# Fitting a helical minibinder to riboflavin synthase

A surface that mixes hydrocarbon, aromatic rings and charged groups poses a double problem: a partner must cover the nonpolar patches without crowding them, and must leave the polar groups either paired or in water. Riboflavin synthase from Actinobacillus pleuropneumoniae presented such a site to a 93-residue minibinder, which met it with two helices. All structures and binding effects described here were predicted by computation, and none is an experimental finding.

Target sequence: MFTGIIEEVGKIAQIHKQGEFAVVTINATKVLQDVHLGDTIAVNGVCLTVTSFSSNQFTADVMSETLKRTSLGELKSNSPVNLERAMAANGRFGGHIVSGHIDGTGEIAEITPAHNSTWYRIKTSPKLMRYIIEKGSITIDGISLTVVDTDDESFRVSIIPHTIKETNLGSKKIGSIVNLENDIVGKYIEQFLLKKPADEPKSNLSLDFLKQAGF

Starting binder: NHHERRRLAAIRAYREQIQMLNDAIEMLQVMLQFARRLKGRIEREIAANDTEHQQRRLAQAEEMMARYRRYIRFFRRLRRMVRRALRRAEAAQ

Folding the sequences together gives this model.
Amino acid sequence: MFTGIIEEVGKIAQIHKQGEFAVVTINATKVLQDVHLGDTIAVNGVCLTVTSFSSNQFTADVMSETLKRTSLGELKSNSPVNLERAMAANGRFGGHIVSGHIDGTGEIAEITPAHNSTWYRIKTSPKLMRYIIEKGSITIDGISLTVVDTDDESFRVSIIPHTIKETNLGSKKIGSIVNLENDIVGKYIEQFLLKKPADEPKSNLSLDFLKQAGF
Amino acid sequence: NHHERRRLAAIRAYREQIQMLNDAIEMLQVMLQFARRLKGRIEREIAANDTEHQQRRLAQAEEMMARYRRYIRFFRRLRRMVRRALRRAEAAQ
């Protein structure tokens, strides 16, 4: 399980494509302090399994499909990456986050400085926007952030200087692709609405109503 | 007849919604427990070396715990609403 609280910004040492997968080597220190083979580390929010490690780097295999569906496909040597160790669940929960749970990608459309923060506008698909809720949470490249507002095709987050400094966001620019993961609340609301009786009025429990109520 | 068939379909749907809400609440309770454990780890790190970075990580963990508690309250309210609708549908036979 991952929290979206970044522990370390690592760097890509190299990416070697080998047909149906790539071997990614990542420079890191803090996340390797207690690492074992087969442990899971999130890299920009993508769950990767450690295949080898030393005191200052680890490797993981990344399937070609994962490179296509995530921002990992755009990484190069020296690209900064957000790293977070998986927290081992007490037996019951530890396997739920092993495979990549990225719901899709987004593109940074606007970056606007403000007094105590920087505003980022992210464009994404209508499919993902259905579950992005004002005052809810969204994970961007593995960083858990609060949604300020939305429109039909985009959402905004307000990011304090420390988060920019302590994550890969400081290296991002307009046009950059980021990994997106929807909040667990949005996923359960969708499942709830799919099970709604056909004759029940939509106005009482619609997704739009729940968005307006600020979840 | 049509009315009875609709009523039975609604009962099945309500029961499925309740089970899904139970699963959501249970998942959030586990996530809340994890956030508490993360907070405890950060607090021990702060005791050894208190930095602005670690204080911000502590605040993030506390915000996460508050968010999960808010989600649990919301899903419990939804579950109460669905349980009332289910009881009405069951009583209407």

Each step altered the parent, meaning the best design up to that point. All changes were in the binder, and residues belong to the binder unless assigned to the target.

## The target's N-terminus and aromatic patches

Step 1 combined F34V, R37Q, R56H and F74L. In the first helix, Phe34 lay against target Met1, Ala88 and Ala89, and Arg37 hydrogen-bonded to the backbone of target Ala88. In the second, Arg56 bonded to target His162, and Phe74 touched target Ile189, Leu210 and Phe215. After these changes the predicted affinity was far higher, and the variant became the parent.

Val34 met target Met1, Met87 and Ala89, while Gln37 only grazed that loop. His56 rested on target Ile160 and His162, and Leu74 on target Ala213 and Phe215. Smaller side chains may have let the helices settle better, although no single change could be credited.

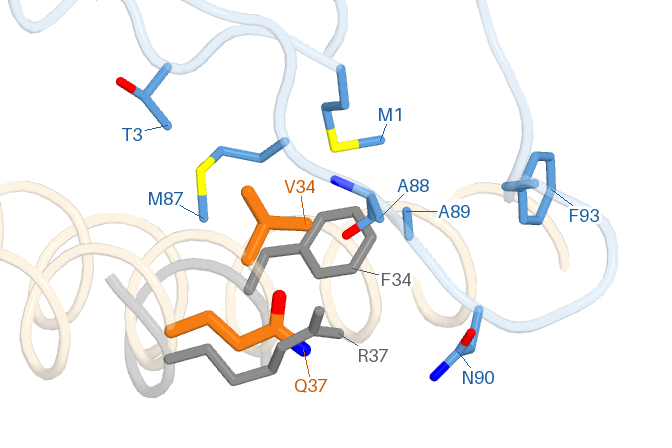
F34V and R37Q near target Met1, Met87, Ala88 and Ala89, with old side chains gray, new ones orange and target residues blue. Each close-up shows one of several predicted models, with close polar atoms joined by dashes; the text counts only contacts that most of the models share.

Step 2 paired E26A with V82A. Glu26 formed a salt bridge with target Arg92 and touched target Phe93, while Val82 touched target Phe192. Against the parent, the variant was predicted to bind more weakly, and it was dropped. Neither alanine held a steady contact, so the combined loss of charge pairing and packing was the likely cost.

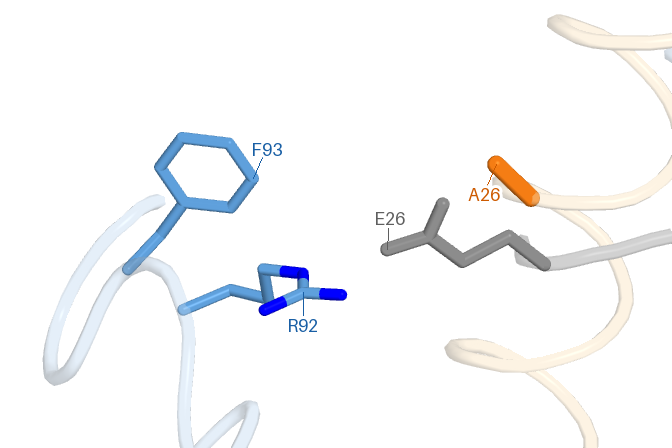
E26A beside target Arg92 and Phe93.

Step 3 joined E26A to M27E. Glu26 again started beside target Arg92 and Phe93, and Met27 lay on target Phe93 and Ile184. The computed outcome was a slightly more stable complex, and both changes were carried forward. Ala26 made no lasting contact, but Glu27 touched target Ile97 and Ile184 and hydrogen-bonded to target Tyr188. A carboxylate is a good acceptor for a phenolic hydroxyl, which may have offset the lost salt bridge.

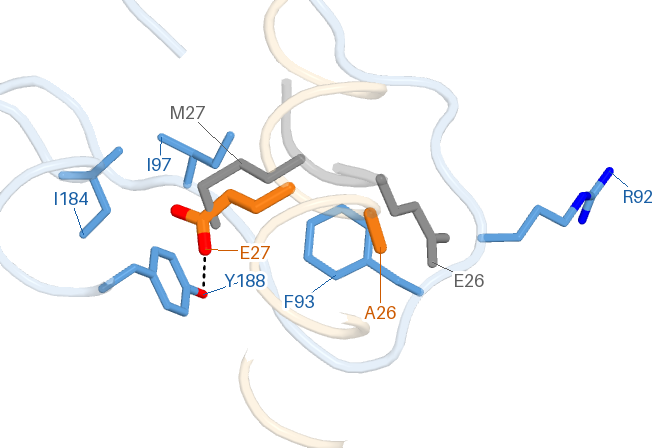
M27E and E26A with target Arg92, Phe93, Ile97, Ile184 and Tyr188.

Step 4 made the single change L21F, where Leu21 rested on target Phe192. Given this change, the binder was expected to bind about as well as before, so the parent stayed. Phe21 met the same ring, suggesting that an aromatic partner offered no advantage over an aliphatic one.

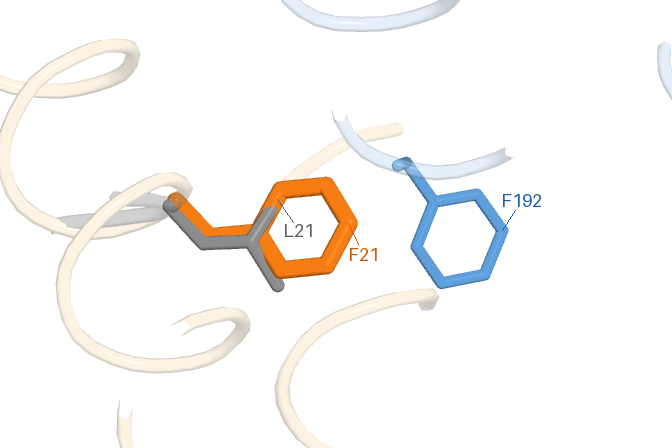
L21F beside target Phe192.

Step 5 introduced E27D, Q54N, Y71W and M81T. Glu27 bonded to target Tyr188, Gln54 grazed target Lys30, and Tyr71 and Met81 touched target Val185 and Leu205, respectively. The set had little effect on modelled binding and was not kept. Asp27 preserved the tyrosine bond, Asn54 bonded to target Lys30, and Trp71 added target Ile189 and Phe215, whereas Thr81 lost contact. Gains and losses may have cancelled.

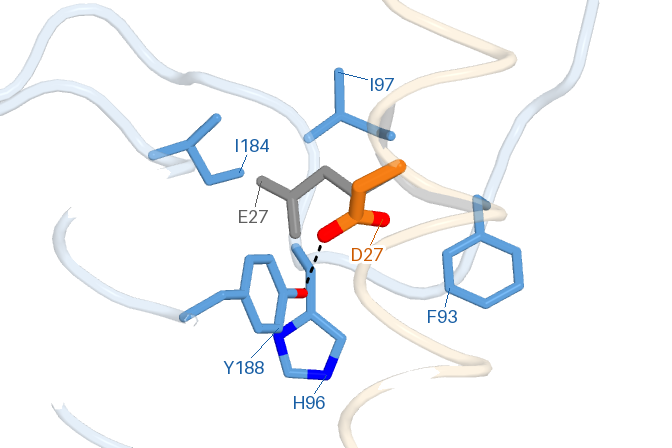
E27D among target Phe93, Ile97, Ile184 and Tyr188.

Step 6 combined L21A and V30E, at positions that touched target Phe192 and Phe93, respectively. Afterward the predicted affinity was about the same, and the parent was retained. Ala21 scarcely reached its ring, while Glu30 lay against target Met1 and hydrogen-bonded to target His96. The new polar contact may have compensated for reduced packing.

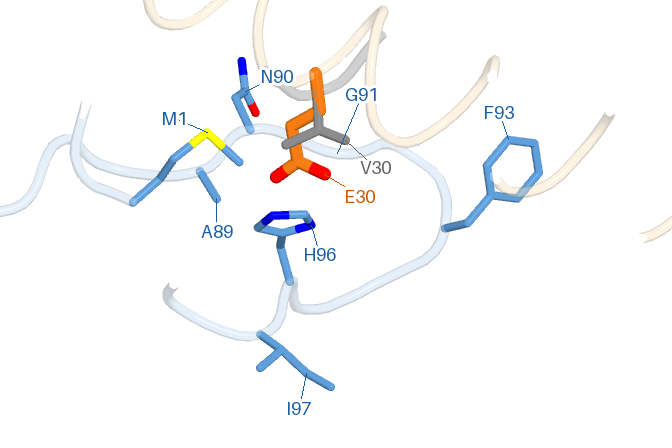
V30E near target Met1, Phe93 and His96.

## The target's C-terminal stretch and the patch around its Ile5

Step 7 paired Q33M with L74Y. Gln33 brushed target Asn90, and Leu74 lay on target Ala213 and Phe215. Compared with the parent, the variant was modelled as a weaker binder and was set aside. Met33 found no steady partner. Tyr74 met target Phe209 and Ala213 and bonded to the backbone of target Gln212. Its bulk may have shifted the binder, since the distant salt bridge from Arg6 to target Asp199 also disappeared.

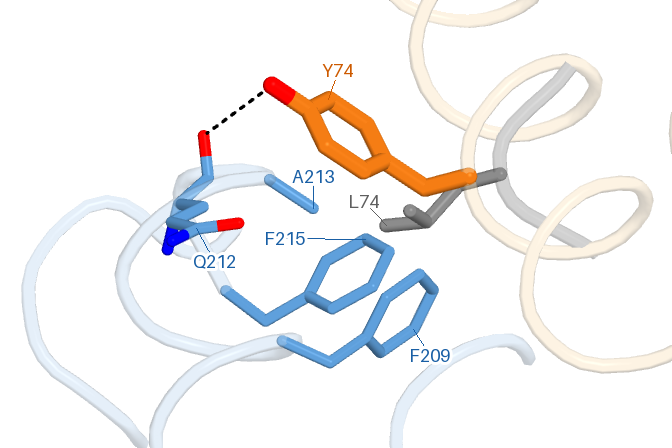
L74Y with target Phe209, Gln212, Ala213 and Phe215.

Step 8 brought together E16G, E27H, M64K and V82A. Glu16 grazed target Lys195, Glu27 bonded to target Tyr188, Met64 covered target Thr3 and Ile5, and Val82 touched target Phe192. The computed stability of the complex was essentially unchanged, and the parent stayed. His27 kept the tyrosine bond, and Lys64 bonded to target Ser144 and the backbone of target Thr3. These bonds perhaps balanced the contact lost at Ala82 and the poor helix propensity of Gly16.

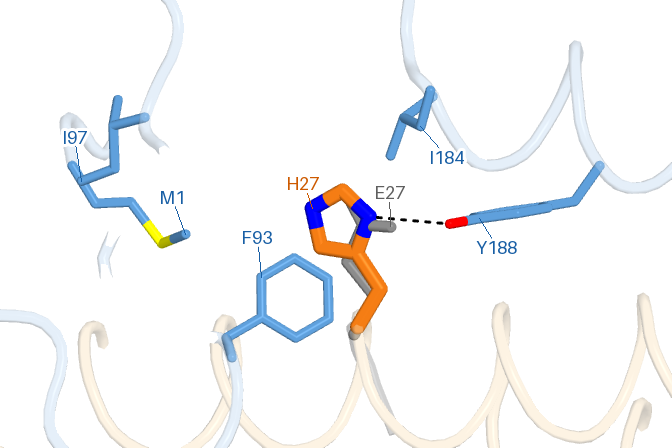
E27H near target Phe93, Ile184 and Tyr188.

Step 9 comprised A24V, V34W, Q60F and M81F. Ala24 faced target Tyr188, and Val34 met target Met1, Met87 and Ala89. Gln60 and Met81 touched target Ile5 and Leu205, respectively. With these changes the binder was expected to bind far worse, and none was kept. It could not be placed reliably on the target, so no new contacts could be assigned. Every replacement added bulk, making crowding a plausible cause.

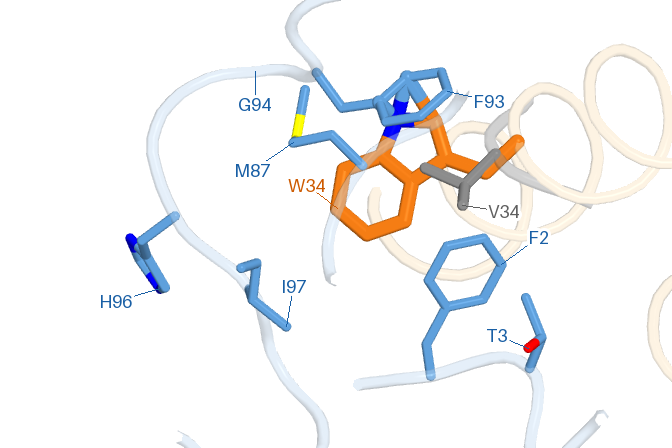
V34W with target Phe2, Thr3, Met87, Phe93 and His96.

Step 10 paired Y14R with R77M. Tyr14 lay against target Pro197, while Arg77 had no regular partner. The pair weakened predicted binding and was discarded. Arg14 formed a salt bridge with target Glu200 and Met77 touched target Phe209, but Gln17 lost its bond to the backbone of target Phe192. Aromatic rings pack well on proline, and an ion pair competing with water may have been a poor substitute.

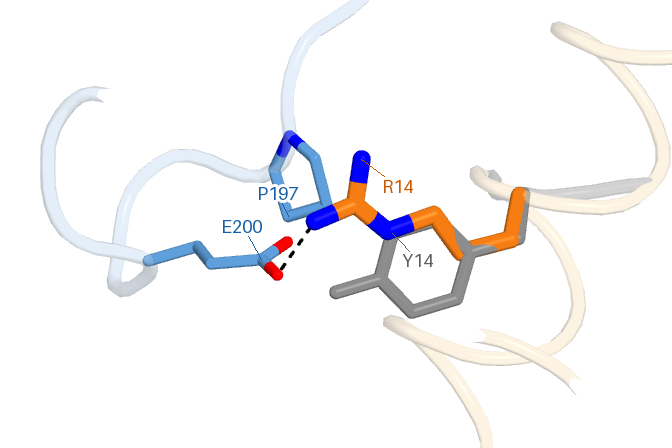
Y14R beside target Pro197 and Glu200.

Step 11 tested Q60F alone, replacing the second-helix glutamine that rested on target Ile5. After the change, predicted affinity was far lower, and the parent stood. Phe60 touched target Ile5 and Ser144, while Glu27, Val30 and Leu38 lost packing against target Tyr188, Phe93 and Met87, respectively. Accommodating the rigid ring probably disturbed the first helix, and it may also have contributed to the result of step 9.

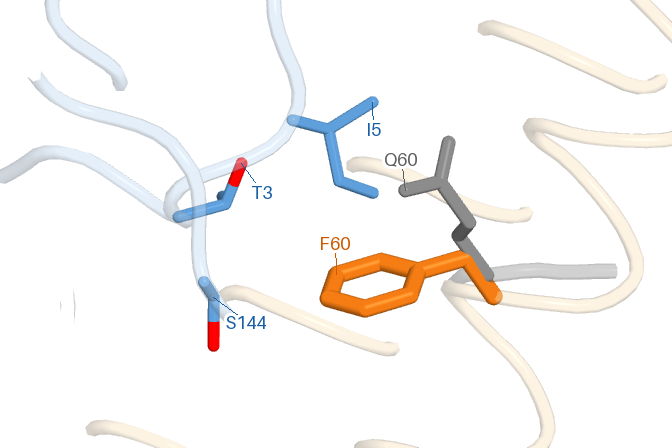
Q60F with target Thr3, Ile5 and Ser144.

## Around target Phe192 and along the binder's second helix

Step 12 made the single change M20V. Met20, in the first helix, stretched across target Tyr188, Gln191 and Phe192. Against the parent, the variant was predicted to bind far more tightly, and it became the new parent. Val20 retained target Gln191 and Phe192, and nearby Glu16 came to rest on target Lys195. A compact nonpolar side chain gives up less freedom on binding than methionine and may have allowed a closer fit, although the modest contact changes did not explain so large a gain.

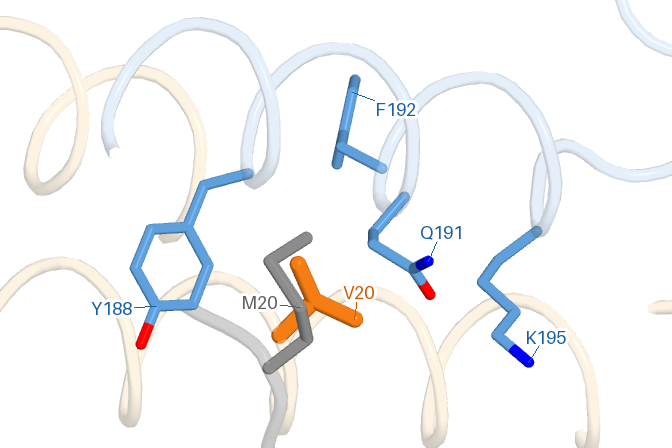
M20V among target Tyr188, Gln191, Phe192 and Lys195.

Step 13 combined M31Q, Q60R, M64S and M81E. Met31 touched target Ile184, Gln60 target Ile5, Met64 target Thr3 and Ile5, and Met81 target Leu205. The computed outcome was a complex of about equal stability, and the changes were not adopted. Gln31 made only glancing contact, and Ser64 and Glu81 none that lasted. Arg60 stayed on target Ile5 and bonded to the backbone of target Ser144. Its flexible chain apparently fitted where phenylalanine had not, perhaps offsetting the lost methionine contacts.

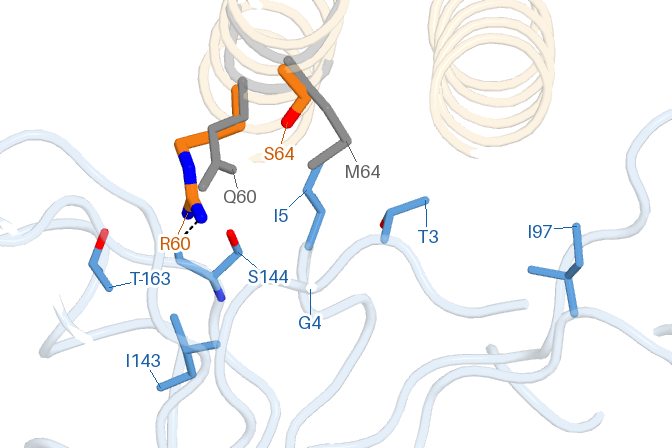
Q60R and M64S near target Thr3, Ile5 and Ser144.

Step 14 paired Q33S with R57W. Gln33 had no steady contact, while Arg57 lay along target Ile5 and Glu7 and bonded to the backbone of target Ile6. So altered, the binder was expected to bind worse, and the parent was kept. Ser33 brushed target Ala89. Trp57 covered the same stretch as arginine but lacked the backbone bond and the positive charge beside target Glu7, a likely source of the loss.

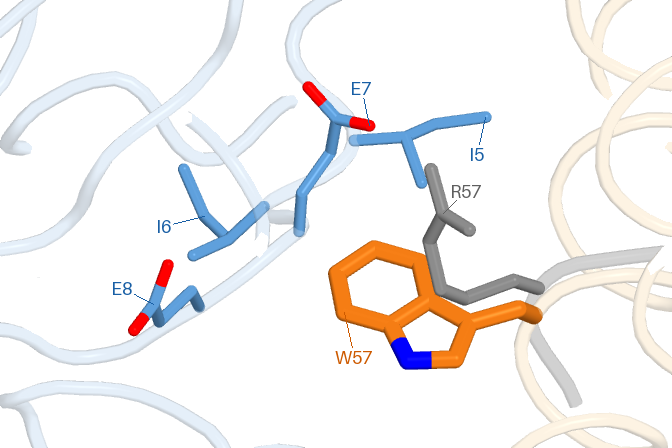
R57W along target Ile5, Ile6, Glu7 and Glu8.

## The binder's first helix against the target's helical face

Step 15 introduced Q17D and H56V. Gln17 touched target Phe192 and Lys195 and bonded to the backbone of the former, while His56 lay on target Ile160 and His162. The pair greatly weakened modelled binding and was dropped. Val56 kept only target His162. Asp17 paired with target Lys195 and bonded to the backbone of target Leu205, while Ala13 and Tyr14 lost target Pro197. Unlike an amide, a carboxylate cannot donate a hydrogen bond to a carbonyl, which may have prompted this rearrangement.

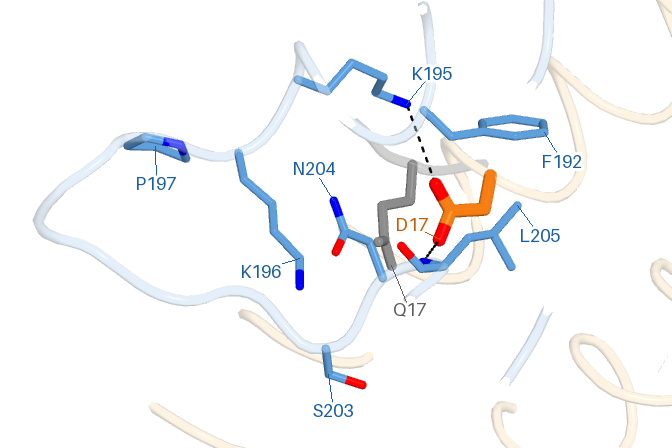
Q17D with target Phe192, Lys195, Pro197 and Leu205.

Step 16 combined V20S and M31Y. Val20 sat against target Gln191 and Phe192, and Met31 against target Ile184. After these changes the predicted affinity was far lower, and neither was retained. Ser20 bonded to target Gln191 but left the phenylalanine, and Glu16 lost its salt bridge to target Lys195. Tyr31 spread over target Met1, Ile97 and Ile184 and bonded to the backbone of target His96. Lost nonpolar cover, added bulk or both may have outweighed the new bonds.

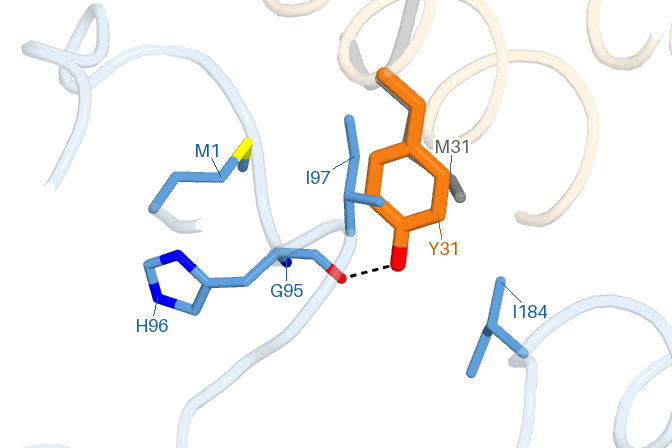
M31Y among target Met1, His96, Ile97 and Ile184.

Step 17 comprised Q17Y, M31W, Q33V and E52Y. Gln17 bonded to the backbone of target Phe192, Met31 touched target Ile184, Gln33 lacked a steady partner, and Glu52 grazed target His162. Relative to the parent, the variant was predicted to bind far more weakly, and it was rejected.

Tyr17 bonded instead to the backbone of target Lys195, and Trp31 moved to target Met1, Phe2 and Val98. Val33 and Tyr52 touched target Phe93 and His162, respectively. Salt bridges from Arg6 and Glu16 disappeared, suggesting that large rings had displaced the first helix.

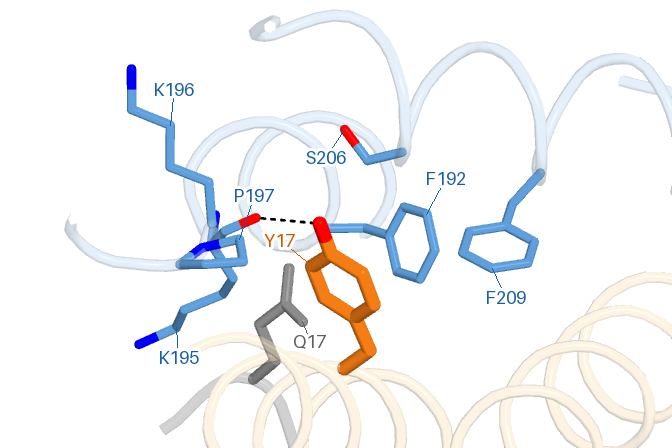
Q17Y near target Phe192, Lys195, Ser206 and Phe209.

## The interface as a whole

The best design came from step 12. It carried M20V, E26A, M27E, F34V, R37Q, R56H and F74L, had a confidently modelled interface, and was predicted to bind far better than the starting binder.

Final binder: NHHERRRLAAIRAYREQIQVLNDAIAELQVMLQVARQLKGRIEREIAANDTEHQQHRLAQAEEMMARYRRYIRLFRRLRRMVRRALRRAEAAQ

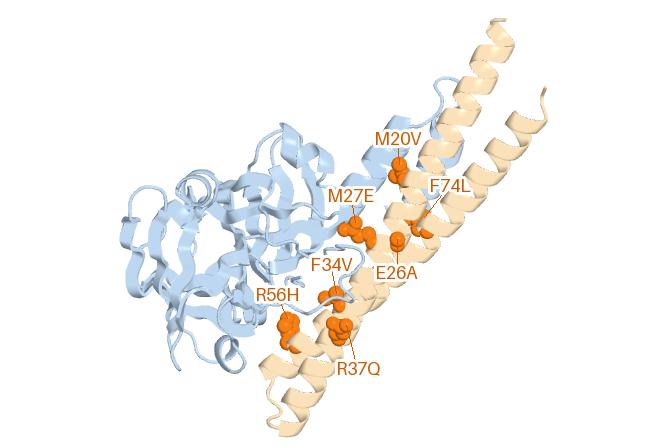
The final complex, with the target pale blue, the binder pale orange and side chains that differ from the start as orange spheres.

Along the first helix, the predictions favored compact nonpolar side chains among well-placed polar ones. The clearest case was Val20 against target Gln191 and Phe192. Grouped changes gave less direct support for a ring at position 14 on target Pro197, an amide at 17 for the backbone of target Phe192, and a small hydrophobe at 34. Position 27 suited a hydrogen-bonding partner for target Tyr188, a role that glutamate, aspartate and histidine all filled.

Along the second helix, the favored designs had His56 on target Ile160 and His162, Arg57 at the backbone of target Ile6, a flexible polar residue at 60, and leucine at 74. The predictions argued most directly against phenylalanine at 60 and, from combined changes only, against aromatic rings at 17, 31, 34 and 74. They favored preserving the fit of both helices over adding local contacts at its expense.